A tryptophan on a target helix marks the middle of this binding site, a largely nonpolar patch that runs alongside an open β-strand edge. The target is a GIY-YIG nuclease family protein, and the binder is an 89-residue minibinder. All structures and binding outcomes described here are computed predictions, not measurements.

Target sequence: MLTSPPLREFNPGARTRDLVRPEEDPGLAPRTALYRFYDRSRALLYVGITGQPIERWVKHRRNARWWPAAAYVAVEIHPTQWQALDAERHAIRTENPSFNKRSARGGH

Starting binder sequence: MRILVRLPDGRIRTYIAESPEEAADIVADQIARTREPPFSFELRPDAGLSPAARDELLRALALAIAGESPDSPAYRAALRRLRAAVRAQ

Folding the sequences together gives this model.
């Protein structure tokens, strides 16, 4: 029962620009995909989330060492970014994908 | 090519596509119809695709996930690229 407001204060009287326009960047809302790529042996290569799958997967194709090994894909559609983020954290911790870091910070 | 779809009630349906473009259409249709959480799909090629064809399939899937209608010009163009890549392999 937190009494603190959510990240952005709820203010019904606030100007629409103040509540809406900071997210002119695309972000991951409203619909966020959690995706898993596996190799031909069914080993889990990578887990990620994205609200912009075209741009994200193009980036993987250009940069990800695991992309050539990807043989199949699984996708979960989540209604919000935070649900997908929670699912991603859980999946990385429990399924141990070969090309993700255990922590988002990455090690040193 | 096999597509597994996990429905919100936890049931899994398997679809057999005769071509990669049909597989993309099945996924796009399922996303348009049943994208309530928890909804998921898995695509498992029974035969290998060339790297070019696989990349075009993944691009078509990305468009569908991004909310492109199966009837949109952008999505239909992606399917044409996929078909061309498949024919070239």
């Amino acid at each position: 029962m937190l009494t603190s407001p959510p990240l952005r204060e709820f203010n019904p009287g606030a100007r629409t620009r103040d509540l809406v326009r900071p997210e002119e960047d695309p972000g991951l809302a409203p619909r966020t995909a959690l995706y898993r790529f596996y190799d031909r042996s069914r080993a889990l290569l990578y887990v990620g989330i994205t609200g912009q799958p075209i741009e994200r997967w193009v980036k993987h194709r250009r940069n990800a060492r695991w992309w050539p090994a990807a043989a199949y894909v699984a996708v979960e559609i989540h209604p919000t970014q935070w649900q997908a983020l929670d699912a991603e954290r859980h999946a990385i911790r429990t399924e141990n994908p070969s090309f993700n870091k255990r922590s988002a910070r990455g090690g040193h | 090519m096999r597509i597994l779809v996990r429905l919100p009630d936890g049931r899994i349906r398997t679809y057999i596509a005769e071509s990669p473009e049909e597989a993309a259409d099945i996924v796009a249709d399922q996303i348009a119809r049943t994208r309530e959480p928890p909804f998921s799909f898995e695509l498992r090629p029974d035969a290998g695709l060339s790297p070019a064809a696989r990349d075009e399939l993944l691009r078509a899937l990305a468009l569908a996930i991004a909310g492109e209608s199966p009837d949109s010009p952008a999505y239909r163009a992606a399917l044409r690229r996929l078909r061309a890549a498949v024919r070239a392999q």

In the starting complex, the binder's third strand pairs with the target's strand: binder Phe39, Phe41 and Leu43 make backbone hydrogen bonds to target Ile77, Val75 and Val73, respectively. The binder's second helix lies across the central tryptophan, Trp57, and its target neighbours Pro53, Ile54 and Trp67. Each mutant is made from the running best and compared with it, beginning with the starting design. All edits are to the binder.

The first mutant carries p.Leu63Trp, and computed binding goes down sharply. Leu63 sits on the second helix and rests against target Ile54. With tryptophan there, the binder cannot be placed reliably on the target, so there are no new contacts to interpret. A reasonable inference is that the indole ring is too bulky for the space beside Ile54.

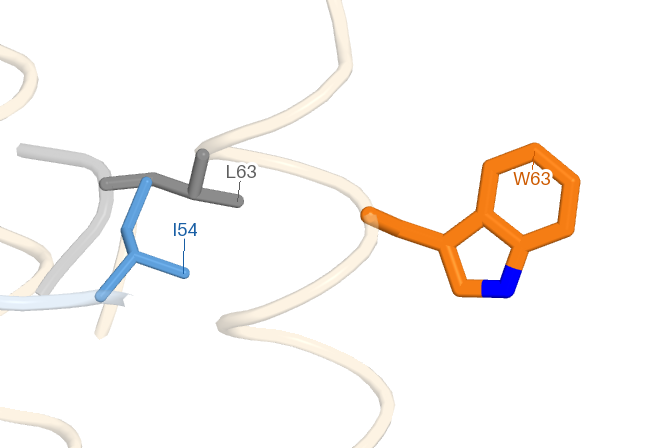
Close-up of p.Leu63Trp, with the old side chain in gray, the new one in orange and target Ile54 in blue. In every panel, a dashed line is a polar contact in that particular model; the description keeps to bonds found in a majority of the models.

With p.Ile31Trp, the design is predicted to bind much more weakly. Ile31, on the binder's first helix, only grazes target Arg31, and the mutant yields no dependable complex. So faint a contact does not explain the loss. The large ring may instead disturb the way the first helix fits into the binder's own fold.

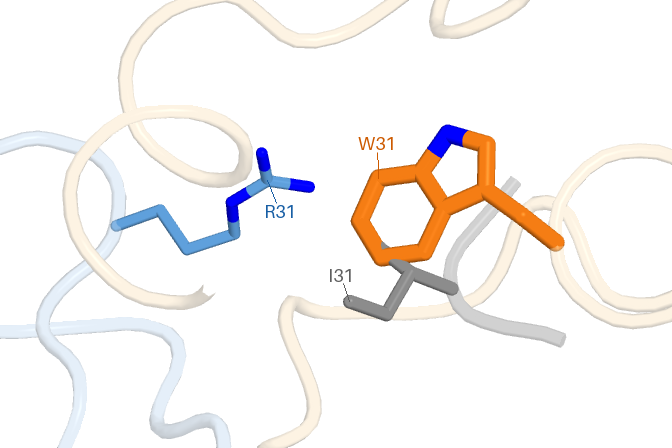
The p.Ile31Trp edit is shown beside target Arg31.

Combining p.Phe41Leu and p.Leu63Met greatly reduces predicted binding. Binder Phe41 both pairs with the backbone of target Val75 and lies against that residue, while Leu63 meets target Ile54. After the edits, the binder's placement is uncertain. Leucine offers less surface than an aromatic ring, and methionine is more flexible than leucine, but their effects cannot be separated here.

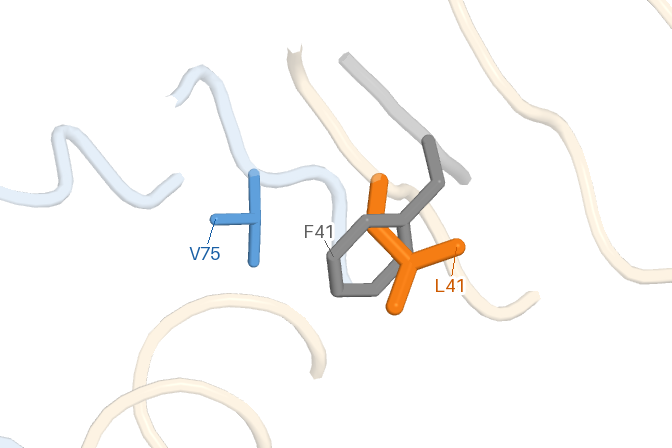
The p.Phe41Leu edit appears with target Val75.

The single edit p.Phe41Met is expected to give a far weaker binder. The original hydrogen bond and packing with target Val75 give way to a complex too uncertain to read. Methionine is nonpolar and has the same backbone groups, so those features alone seem insufficient. The flat, rigid phenyl ring probably helps hold the third strand in position for pairing.

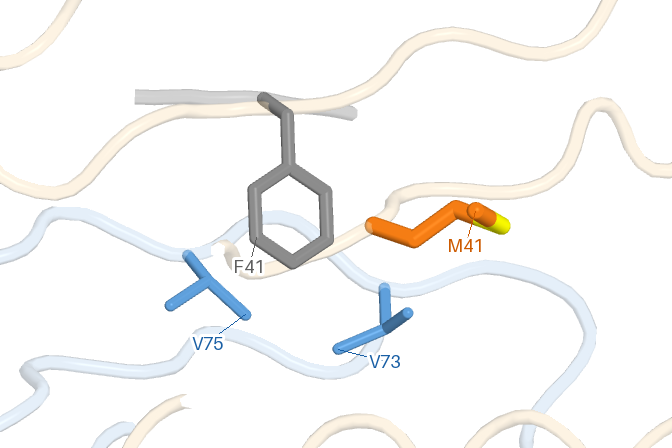
Target Val73 and Val75 are drawn around p.Phe41Met.

When p.Arg35Lys comes with p.Ile65Arg, computed binding falls steeply. In the running best, the loop residue Arg35 lies near the like-charged target Arg31, and Ile65 on the second helix nestles among target Pro53, Trp57 and Val75. The mutant has no well-defined placement. Lysine keeps the existing charge, whereas arginine at position 65 brings a new one into a nonpolar patch, making it the likelier, though unproven, cause.

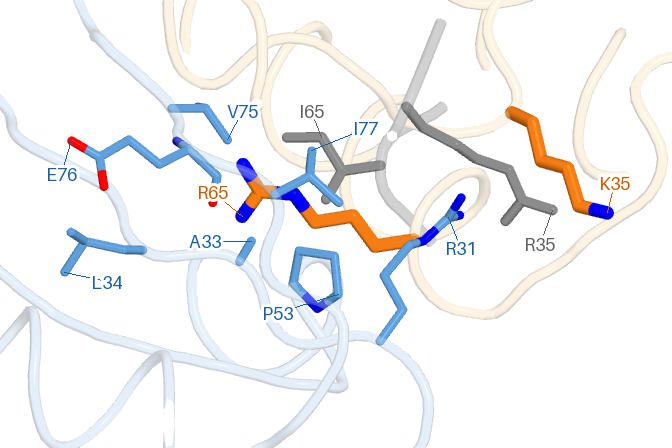
The p.Ile65Arg and p.Arg35Lys edits are shown with target residues including Arg31, Pro53 and Val75.

A mutant bearing p.Ser40Glu and p.Phe41Glu is predicted to bind far more weakly. The original strand residues touch target Glu76 and Val75, respectively, and no trustworthy arrangement emerges once both are acidic. Glutamate at position 40 could repel Glu76, while at position 41 it replaces a nonpolar ring with a charge. Either or both could account for the result.

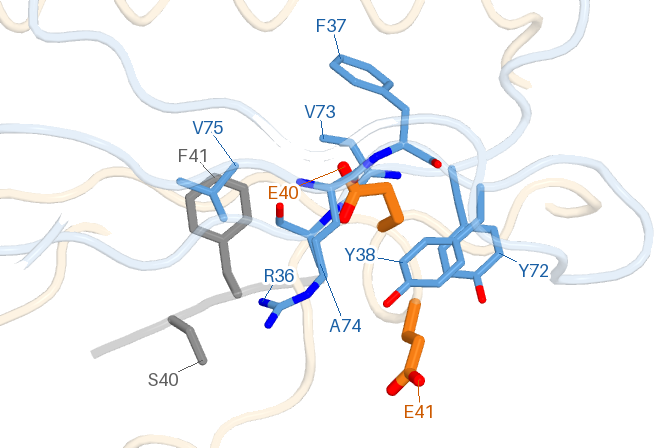
The p.Phe41Glu and p.Ser40Glu edits appear with target residues including Tyr72, Val73, Ala74 and Val75.

For p.Leu58Val, predicted binding is greatly reduced. Leu58 reaches from the second helix into an aromatic cluster formed by target Phe37, Trp57 and Trp67. Valine still touches the tryptophans but loses Phe37, and the binder moves, bringing its Pro37 against target His78. The shorter, β-branched side chain apparently underfills the pocket, and the added loop contact does not compensate.

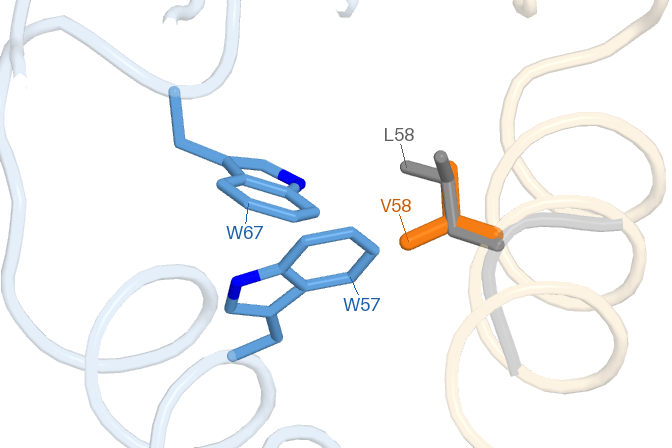
The p.Leu58Val edit is drawn with target Trp57 and Trp67.

Together, p.Phe39Ile and p.Leu43Gly send computed binding far down. Binder Phe39 pairs with and leans on target Ile77, and Leu43 pairs with target Val73 at the other end of the strand. Neither contact can be assessed in the mutant, whose position is unresolved. Glycine tends to loosen a strand and isoleucine gives up the aromatic surface, so both edits are plausible contributors.

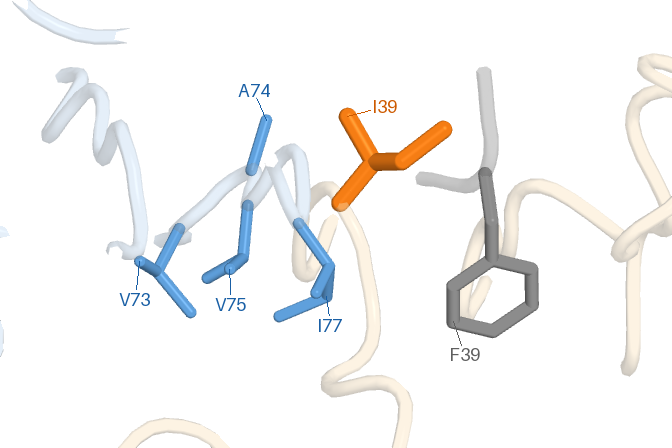
The p.Phe39Ile edit is shown with target Val73, Ala74, Val75 and Ile77.

The p.Ala62Pro mutant is expected to be a much weaker binder. The small Ala62 side chain tucks against target Pro53, Ile54 and Trp57, and with proline no convincing complex is found. Proline lacks the backbone hydrogen that helical hydrogen bonding requires, so it probably distorts the second helix just where it crosses the centre of the site.

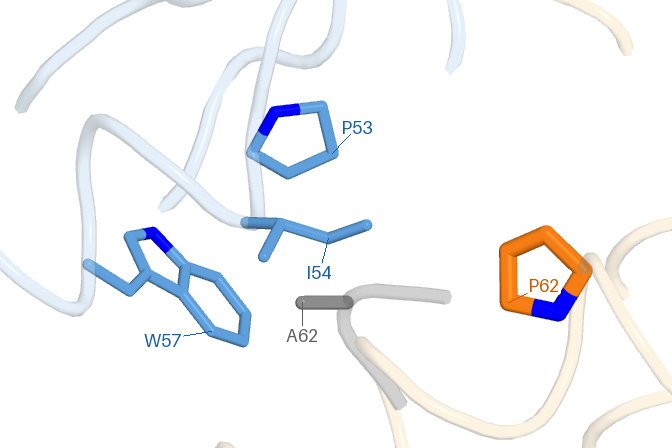
Target Pro53, Ile54 and Trp57 are drawn around p.Ala62Pro.

With p.Leu43Phe and p.Leu58Tyr, predicted binding is reduced. Binder Phe43 keeps the backbone bond to target Val73, and Tyr58 meets target Phe37, Trp57 and Trp67 as leucine does, although the binder sits differently. These unchanged partners do not explain the decline. The larger rings may force a less comfortable fit, but neither can be singled out.

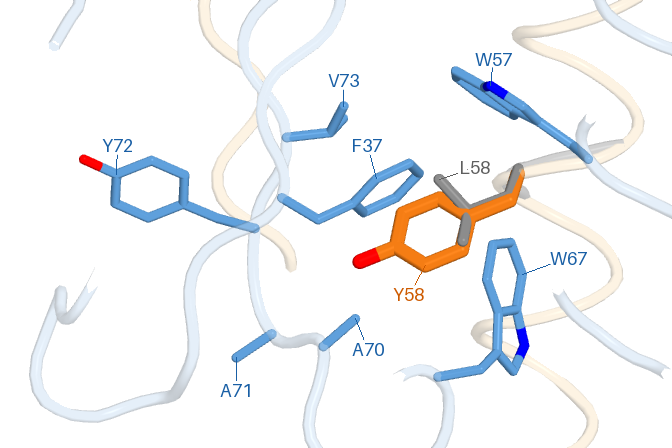
The p.Leu58Tyr edit appears among target residues including Phe37, Trp57, Trp67 and Val73.

Computed binding drops a long way with p.Ala66Pro. Ala66 lies late in the second helix against target Pro53, and the proline mutant has no reliable position on the target. As at position 62, the likely trouble is in the backbone: proline may bend the helix or end it early, displacing its nonpolar face.

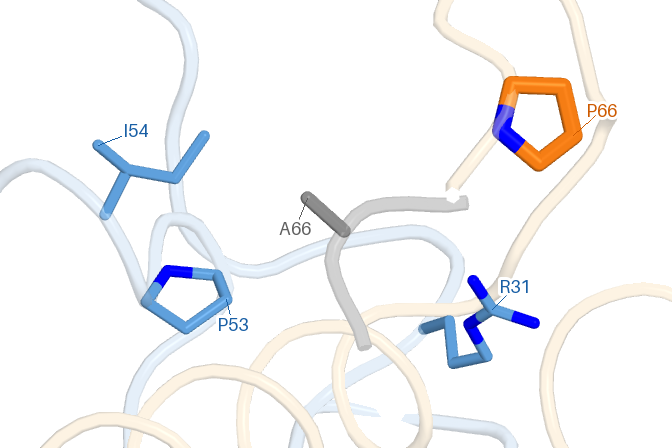
The p.Ala66Pro edit is shown with target Arg31, Pro53 and Ile54.

Introducing p.Leu61Asp with p.Ala66Asp gives a design predicted to bind much more weakly. Binder Leu61 only brushes target Trp57 and Val73, while Ala66 contacts target Pro53. The mutant's interface is too uncertain to describe. Aspartate is poor at forming helices and costly to shield from water, which could matter at either of these second-helix positions.

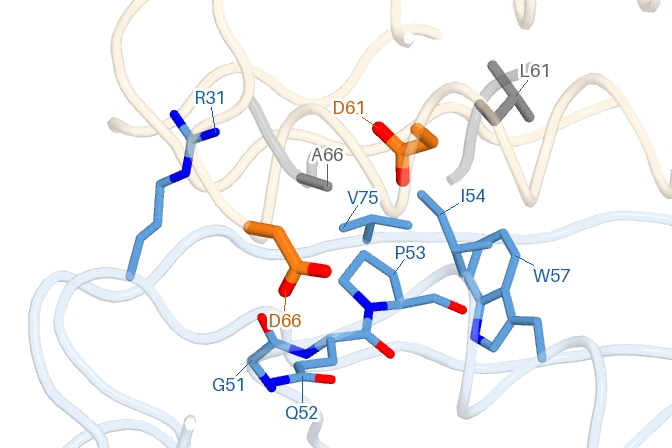
The p.Ala66Asp and p.Leu61Asp edits are drawn with target residues including Pro53, Ile54, Trp57 and Val75.

On its own, p.Leu43His strongly reduces predicted binding. Leucine at this strand position forms a backbone bond with target Val73, whereas histidine leaves the binder without a clear placement. Histidine could make the same bond, so that contact does not explain the result. Its polar ring may be ill suited to the nonpolar surroundings of the paired strands.

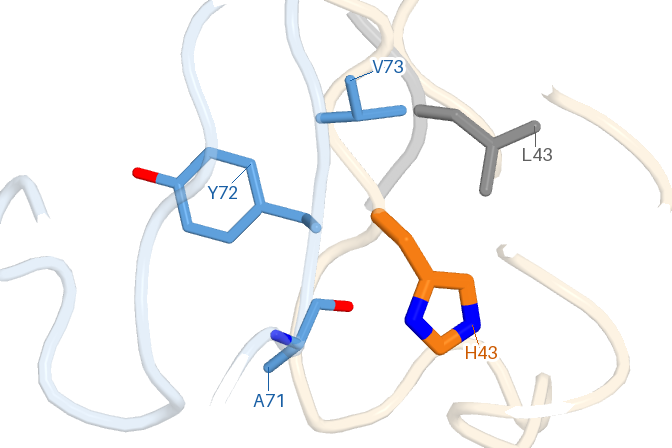
The p.Leu43His edit appears beside target Ala71, Tyr72 and Val73.

The pair p.Pro37Ile and p.Gly48Tyr is expected to make a far weaker binder. Both positions are in binder loops, where Pro37 rests on target Pro79 and Gly48 has no lasting contact with the target. The mutant complex is poorly defined. Proline restricts the backbone and glycine permits unusual turns, so replacing either could reshape a loop flanking the third strand.

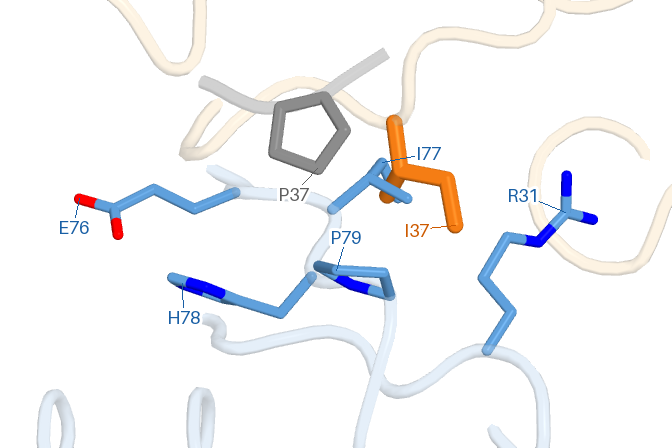
The p.Pro37Ile edit is shown with target residues including Ile77, His78 and Pro79.

With p.Ser40Thr and p.Leu43Ile, predicted binding is essentially unchanged. The binder repositions, but Thr40 still touches target Glu76 and Ile43 retains the backbone bond to target Val73. Both replacements suit a strand and preserve the polar or nonpolar character of the original, which may be why the pair is tolerated. Neither is carried forward, and the starting design remains the running best.

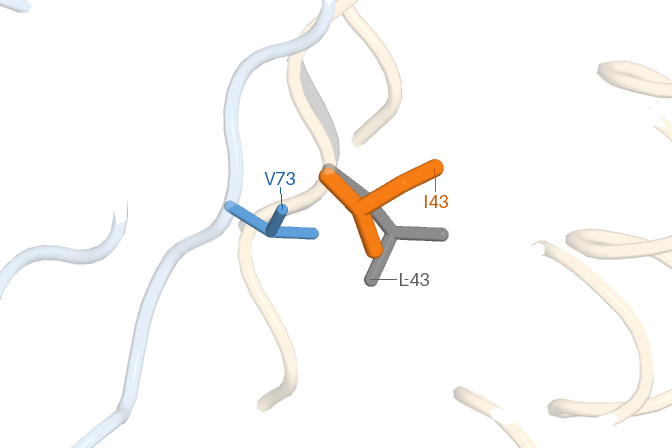
The p.Leu43Ile edit is drawn beside target Val73.

The p.Leu63Val mutant is predicted to bind more tightly. Valine keeps leucine's contact with target Ile54, while binder Ala66 now also reaches Ile54 and binder Pro37 meets target His78. A smaller side chain may let the second helix settle closer, a reading consistent with the large predicted loss for tryptophan here. This mutant becomes the running best.

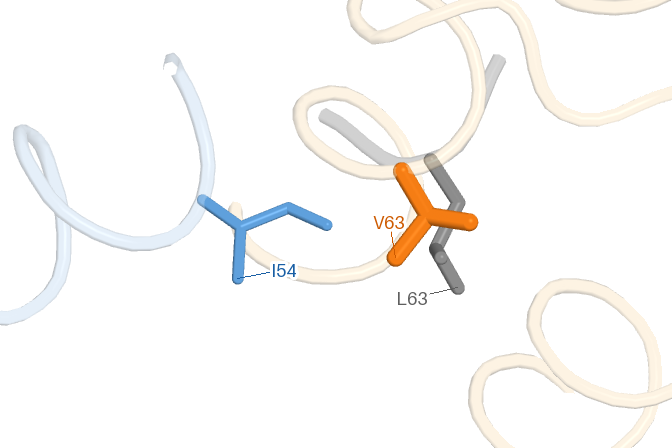
The p.Leu63Val edit is shown beside target Ile54.

Adding p.Pro45Ile and p.Arg59Tyr improves predicted binding. In the loop after the third strand, Pro45 lies against target Ala71 and Tyr72. Ile45 instead contacts target Ala70 and Ala71 and makes a backbone hydrogen bond with Ala71, plausibly because removing proline frees the backbone to extend the strand pairing.

On the second helix, Arg59 scarcely reaches target Ile54 and Val58, whereas Tyr59 lies against both, and its ring probably suits these nonpolar residues better than a charged group does. The binder also shifts, and its Arg54 gains packing against target Trp67. Neither edit is tested alone, so the gain belongs to the pair. Both join Val63 in the running best.

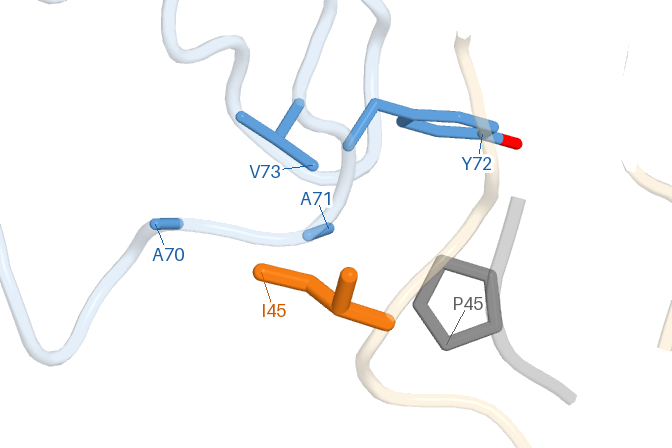
The p.Pro45Ile edit appears with target Ala70, Ala71, Tyr72 and Val73.

Computed binding stays about level with p.Ser40Phe. The strand residue exchanges its contact with target Glu76 for contacts with target Leu7 and Ala74, and binder Ile31 comes against target Ile77. The new nonpolar packing may only offset what is given up, so added contacts need not mean a predicted gain. The edit is not kept.

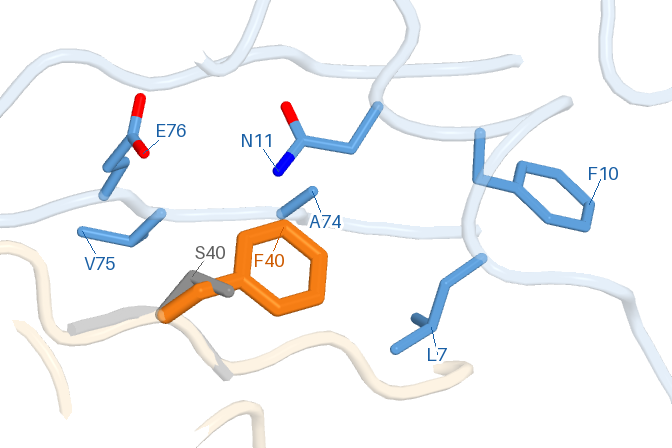
The p.Ser40Phe edit is drawn with target residues including Leu7, Ala74 and Glu76.

The best design overall carries p.Pro45Ile, p.Arg59Tyr and p.Leu63Val. It is predicted to bind much more tightly than the starting design, and its interface is modelled with confidence.

Final binder sequence: MRILVRLPDGRIRTYIAESPEEAADIVADQIARTREPPFSFELRIDAGLSPAARDELLYALAVAIAGESPDSPAYRAALRRLRAAVRAQ

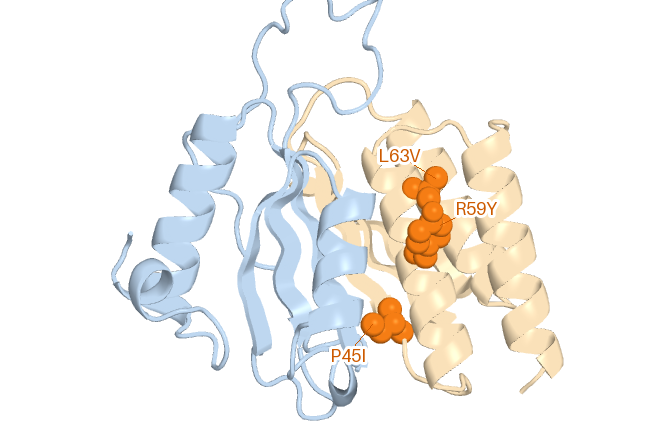
The whole final complex is shown with the target in pale blue, the binder in pale orange and the side chains that differ from the start as orange spheres.

The predictions favour a binder that pairs a strand with the target's edge and covers the Trp57 patch with an unbroken helix. Along the strand and the following loop, binder positions 39, 41, 43 and 45 bond to the backbone of target Ile77, Val75, Val73 and Ala71. Phenylalanine is preferred at 41 and is the cautious choice at 39, which is never changed alone. Position 43 suits leucine and appears to accept isoleucine, while position 40 tolerates serine, threonine or phenylalanine.

On the binder's helix, the favoured pattern is leucine at 58, long enough to reach target Phe37, with small alanines at 62 and 66, compact valine at 63 and nonpolar isoleucine at 65. Tyrosine at 59 is favoured together with isoleucine at loop position 45. Polar contacts border this face: binder Arg54 bonds to the backbone of target Trp67, Pro68 and Ala70, and binder Asp55 forms a hydrogen bond with target Trp67 and a salt bridge with target Arg61. No mutant tests those two binder residues.

The predictions argue against proline in the contact helix, tryptophan at binder position 31 or 63, methionine at 41, histidine at 43 and valine at 58. They also discourage new charges at nonpolar positions 41, 61, 65 and 66, glycine in the strand, and replacing the binder's Pro37 and Gly48 together, although those warnings rest on mutants with paired edits.